User: How can a small helical protein grip a surface where nonpolar side chains lie among charged ones, covering the former without stranding the latter away from water? My target is the pentacotripeptide-repeat region of a PRORP domain-containing protein from Malus baccata.

Target: MLRKDFRPECSTTDVLIQGLCDASRALEALNIMRGATIDFGFRSTEKSYENLIRGLCEDEKLEEVLKLQAKMVGKRFKPNSEVYNAFISGYMKQGNKEVAERLKIEMLDA

Starting binder: MREKIRLLEYIMRLWDNRGPASISYLRQLRLAFRGIRSDFVRLRREDPENAEEIQRYIDMADRYIEMAEREIRRLQ

Folding the sequences together gives this model.
Amino acid sequence: MLRKDFRPECSTTDVLIQGLCDASRALEALNIMRGATIDFGFRSTEKSYENLIRGLCEDEKLEEVLKLQAKMVGKRFKPNSEVYNAFISGYMKQGNKEVAERLKIEMLDA
Amino acid sequence: MREKIRLLEYIMRLWDNRGPASISYLRQLRLAFRGIRSDFVRLRREDPENAEEIQRYIDMADRYIEMAEREIRRLQ
């Protein structure tokens, strides 16, 4: 049995995270994911990471974005265009145009 | 500053334990190092009292970025 598919908490958590991120409340969504991670031993989905990175970048919480990105790497989640675009936007907001341009090139090659 | 150092150390452990790594995974590690490097650069500007220590962490991140770039070129 696929416990992940039949755990309403994971499915409900993903929907709540997306809704909070869409409402510019990404830090609240992050706290919910952290609680679920403690309870479920790092069972966050790729979708939740993608939504959180996007939302945190939009809310200008770039320090938290860096922490999530590193965790995403540790879980071997492959970034999609949404994640790349979030990082590009975040680096542009920091004034780091060089890294943002490198990421644009990397995304086109991926 | 202490949280940023811990994050750099975490990414360094991911690099050390990467095993046989795809180009995609190496690019993710490089992105992580570039991210923490960028954050240290910002901190150095904001905290001149500790700029010399912060520079050492920037230099450390640069060494790992260079290693990742070499590995990526080798696999391309």

Model: It has to match both shape and charge, and this 76-residue minibinder approaches mainly with its first two helices. All structures and outcomes here are model predictions, untested by experiment. Each round makes substitutions in the incumbent, the best binder so far.

User: What does Q28I/D39L do?

Model: It scores below the starting design. In helix 2, Q28 had a backbone hydrogen bond with target Q69 and touched V73 and P79, while D39 lay against target L66, near the like-charged E63. The variant cannot be placed reliably, and neither substitution can be blamed alone.

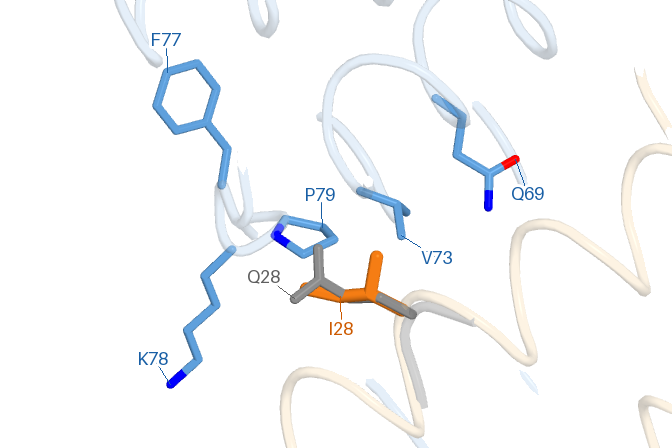
Q28I near target Q69, V73 and P79, with the old side chain gray, the new one orange and target residues blue. The close-ups each come from a single predicted structure, whose polar contacts are dashed; some don't hold up in repeat predictions, and the text doesn't count them.

User: And R27Y?

Model: It is expected to hurt. R27, in helix 2, rested against target E106, and tyrosine may suit that acidic neighbor less well. The new binding mode is uncertain.

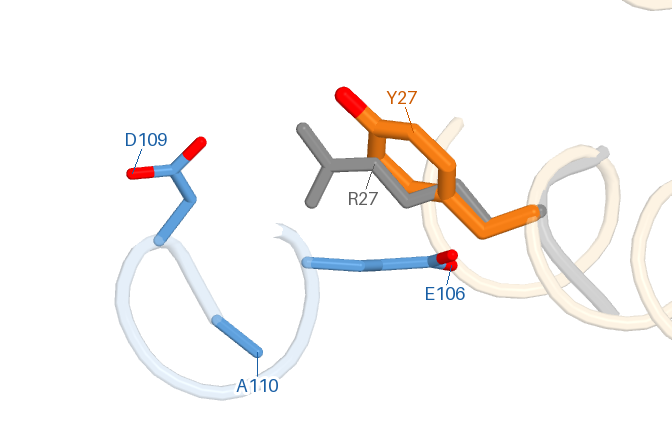
R27Y laid onto the earlier pose, near target E106, D109 and A110.

User: How about L14I, in helix 1?

Model: That underperforms in silico. L14 covered target V73 and G74. Isoleucine branches closer to the backbone and might fit awkwardly, though no dependable pose emerges to show it.

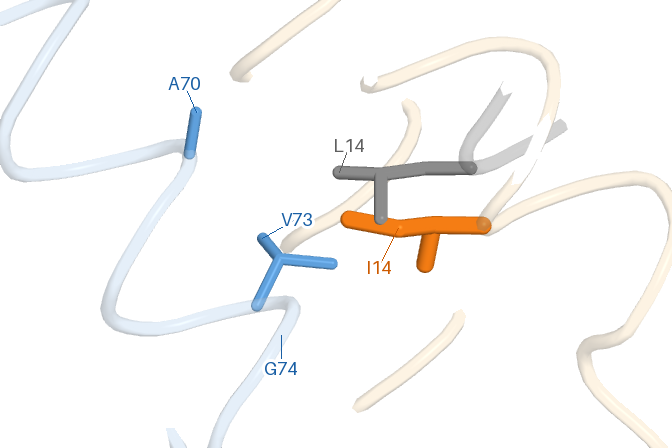
L14I beside target A70, V73 and G74.

User: What happens with K4H?

Model: It is predicted to diminish binding. K4, early in helix 1, formed a salt bridge with target E63, which a shorter, mostly neutral histidine probably cannot replace. The variant's placement is unresolved.

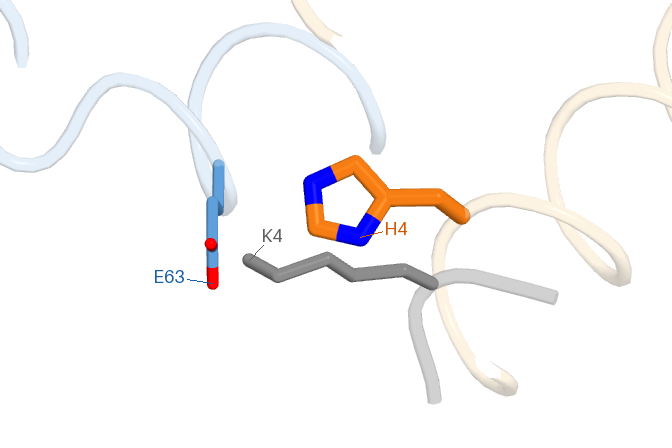
K4H beside target E63.

User: And L31F, in helix 2?

Model: It scores far above the incumbent and takes its place. L31 touched target Q69, F87 and L103, whereas F31 meets Y84, F87 and L103. The larger ring plausibly fills this aromatic, nonpolar pocket better, outweighing the loss of binder Q28's backbone hydrogen bond to target Q69.

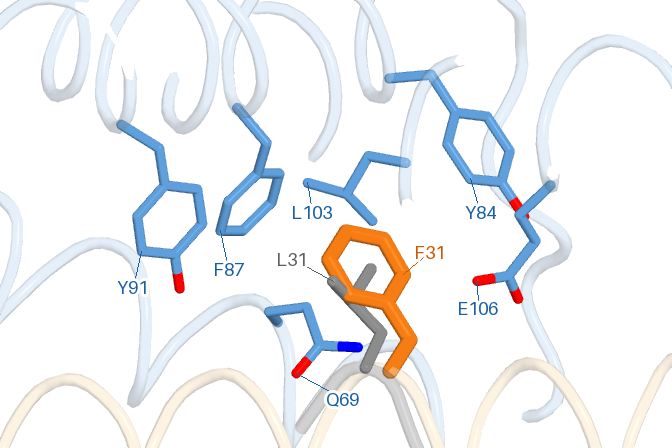
L31F among target Q69, Y84, F87 and L103.

User: With F31 in place, what does L14V do?

Model: It is expected to hurt. V14 still touches target G74 but loses V73, as does binder Q28. Taken with L14I, this suggests the position prefers leucine's shape to a side chain that branches near the backbone.

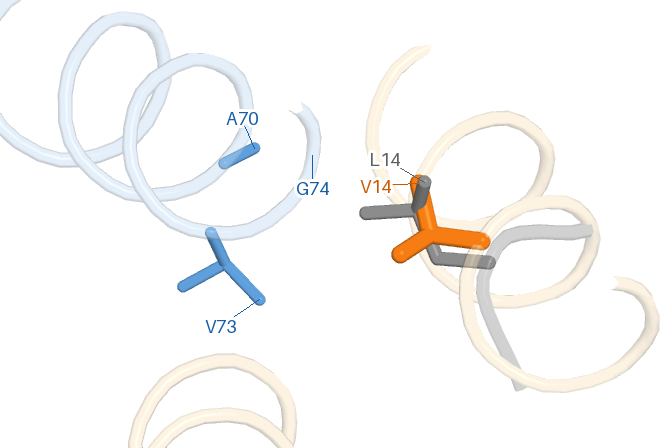
L14V beside target A70, V73 and G74.

User: How does R30Q fare?

Model: It underperforms badly in silico and has no trustworthy pose. R30, in helix 2, only grazes target E106 in the incumbent, so direct contact hardly explains the drop. Its positive charge may matter, since it formed a salt bridge there at the start.

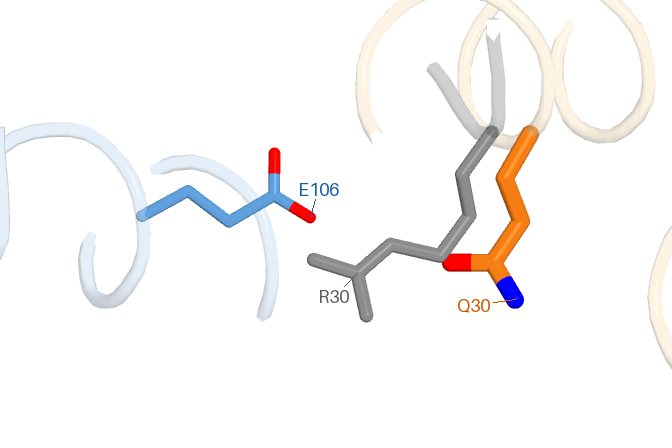
R30Q beside target E106.

User: And Y25R?

Model: The model predicts sharply diminished binding and cannot settle on a placement. Y25, in helix 2, lay against target V73 and R76. Arginine removes that aromatic surface and may repel R76.

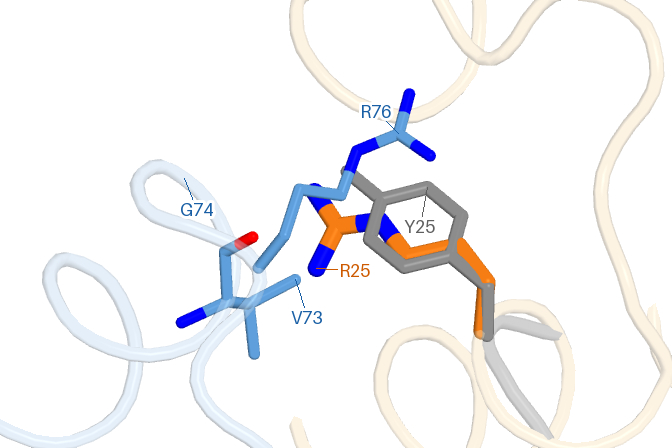
Y25R laid onto the earlier pose, near target V73, G74 and R76.

User: What about Q28I by itself?

Model: It scores far below the incumbent. Q28 touches target V73 and P79, but those nonpolar neighbors do not make isoleucine a good fit. Its branched shape or lack of a polar tip could be responsible; the pose is too uncertain to tell.

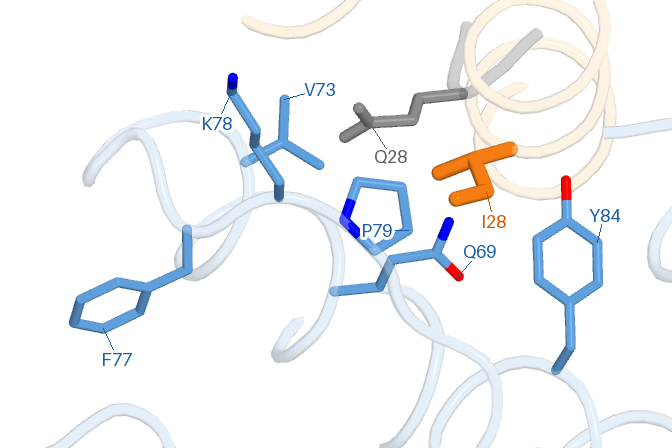
Q28I near target Q69, V73, P79 and Y84.

User: What comes of F31Q?

Model: It is expected to hurt greatly, and no reliable complex emerges. A polar amide is presumably a poor replacement for the ring that nestled among target Y84, F87 and L103.

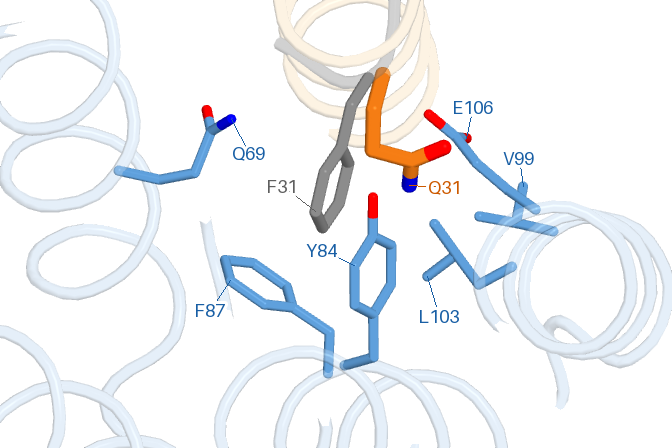
F31Q laid onto the earlier pose, near target Y84, F87 and L103.

User: And R34I, further along helix 2?

Model: This one outperforms the incumbent in silico and is carried forward. R34 held a positive charge close to target R102. I34 instead leans against that arginine, and binder E69, in helix 3, gains a salt bridge to it. Relief of repulsion is a likely contributor.

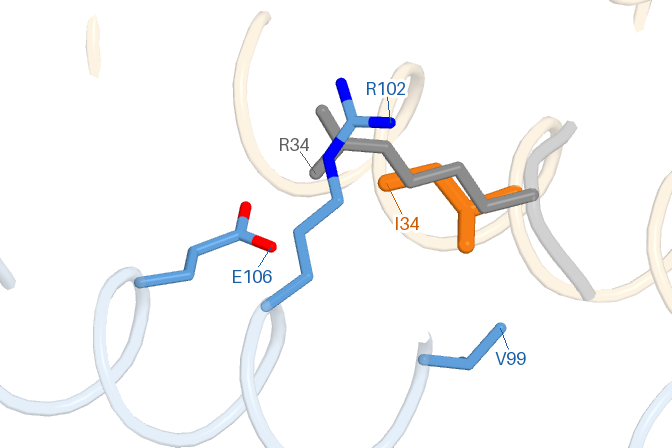
R34I beside target V99, R102 and E106.

User: What does Y10L do?

Model: It falls far below the new incumbent in score. Y10, in helix 1, covered target A70. Leucine may lack the breadth to cover so small a residue, although the variant's pose is undetermined.

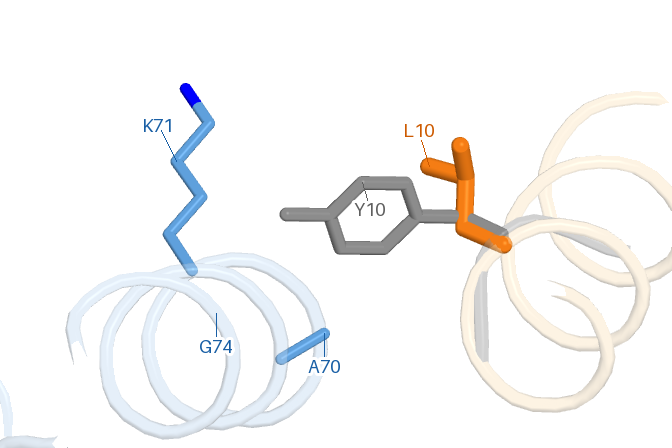
Y10L laid onto the earlier pose, near target A70, K71 and G74.

User: How about F31G/R42E?

Model: Together they are predicted to diminish binding severely, with no credible placement. Glycine removes the ring that contacted target Q69, P79, Y84, F87 and L103. In the same helix, glutamate reverses the charge that paired R42 with target E63. Either could be costly.

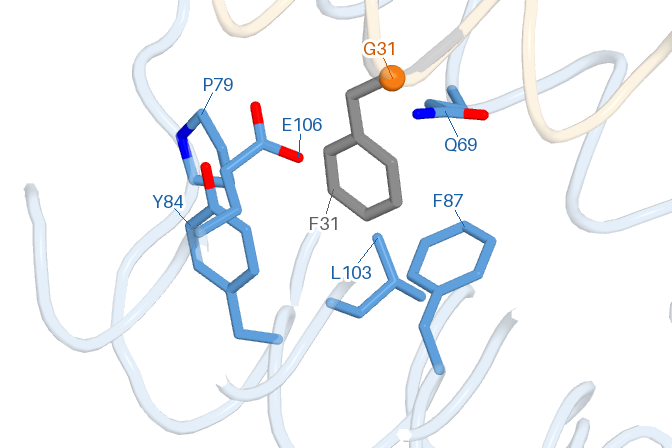
F31G laid onto the earlier pose, near target Y84, F87 and L103.

User: And K4Y/F31R?

Model: The pair underperforms by a wide margin in silico. The binder adopts a different pose, with Y4 against target C10 and F42, and R31 against target V15. Losing K4's salt bridge to target E63 while offering the nonpolar pocket a charge may make the original site untenable.

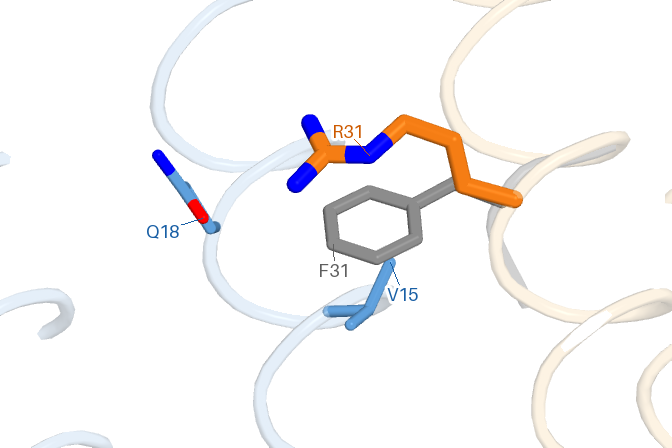
F31R near target V15 and Q18, with the old binder laid onto the new pose.

User: What is the outcome of L7M/R42E?

Model: It is expected to hurt considerably. L7, in helix 1, sat against target L66 and K67, and methionine is more flexible. E42 again puts an acid where target E63 had a positive partner. The pose is unreliable, and R42E never appears alone, so its share is unknown.

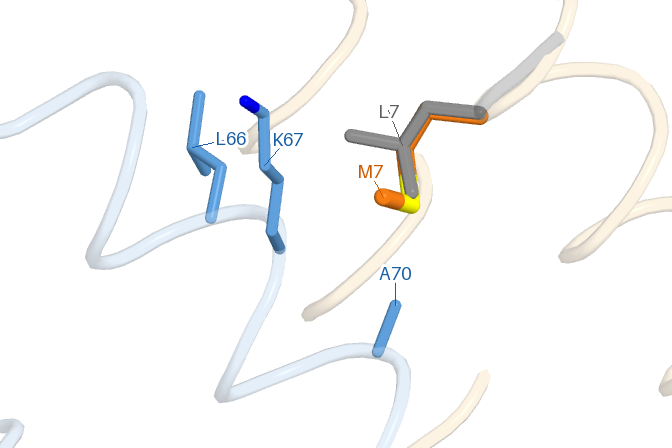
L7M beside target L66, K67 and A70.

User: And A32L/G35V, in helix 2?

Model: They are predicted to boost binding, and both are kept. A32 only brushed target Q69 and V73, whereas L32 presses against them and A70. G35 scarcely reached target L66 and Y91, while V35 sits against L66 and F87. Filling these gaps probably helps, but the credit cannot be divided.

Elsewhere, binder R27, R30 and F31 gain contact with target A110, E106 and V83, respectively, and binder D39 no longer lies close to target E63. Binder F31 gives up target Q69, and S38 loses its hydrogen bond to target N96.

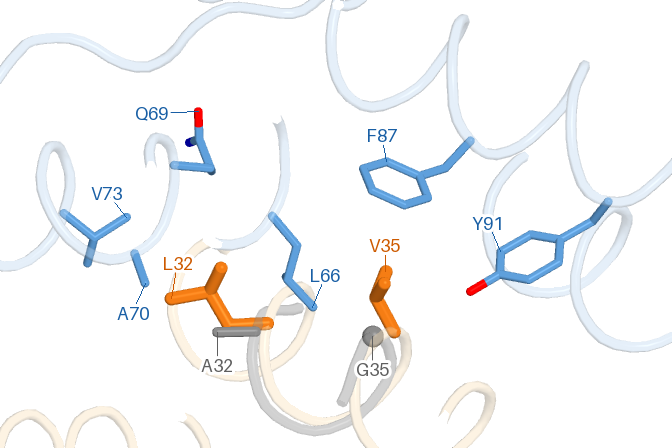
A32L/G35V among target L66, Q69, A70, V73 and F87.

User: What about E3S/S38A?

Model: It scores about level with the incumbent, which stays. In helix 1, S3 gives up E3's salt bridge and hardly reaches target K67. In helix 2, A38 keeps S38's contact with target Y91 and adds V99. The effects may cancel, or both may be small.

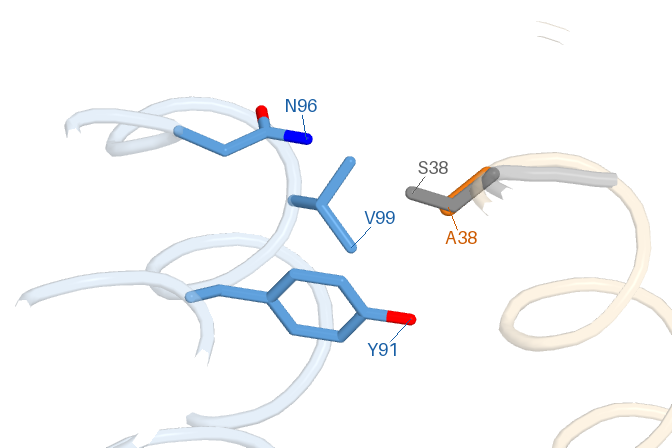
S38A beside target Y91, N96 and V99.

User: Which design is best overall?

Model: The one carrying L31F/A32L/R34I/G35V. It scores far above the start, and its interface is predicted with confidence.

Final binder: MREKIRLLEYIMRLWDNRGPASISYLRQLRFLFIVIRSDFVRLRREDPENAEEIQRYIDMADRYIEMAEREIRRLQ

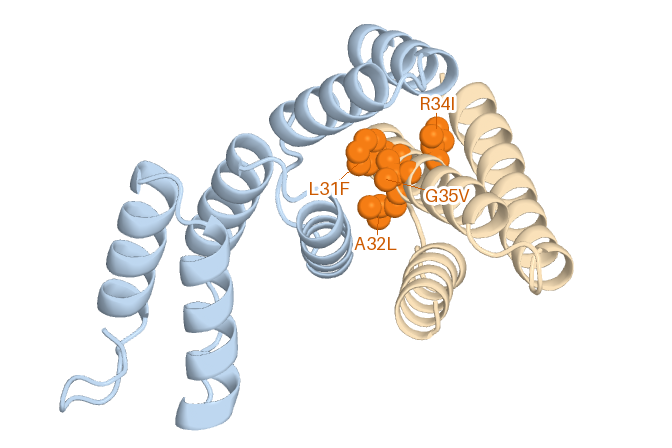
The final complex, with the target pale blue, the binder pale orange and side chains that differ from the start as orange spheres.

User: So what does this target want from a binder?

Model: The predictions favor a nonpolar center on helix 2. Binder F31 supplies an aromatic ring for target V83, Y84, F87 and L103. L32 and V35 together add cover from target L66 to V73, and I34 gives target R102 an uncharged neighbor.

Around that center, they favor keeping binder Y10 over target A70, L14 over V73 and G74, Y25 against V73 and R76, and Q28 beside P79. Positive side chains seem to suit the acidic edges, with binder K4 facing target E63, and R27 and R30 near E106 and D109. The case for keeping binder L7 and R42 rests only on paired substitutions.

They disfavor a polar residue at binder position 31, isoleucine or valine at 14, isoleucine at 28, and arginine facing target R76 or R102. Added nonpolar bulk appears useful where it fills a gap or replaces a repelling charge, but it still needs the right shape.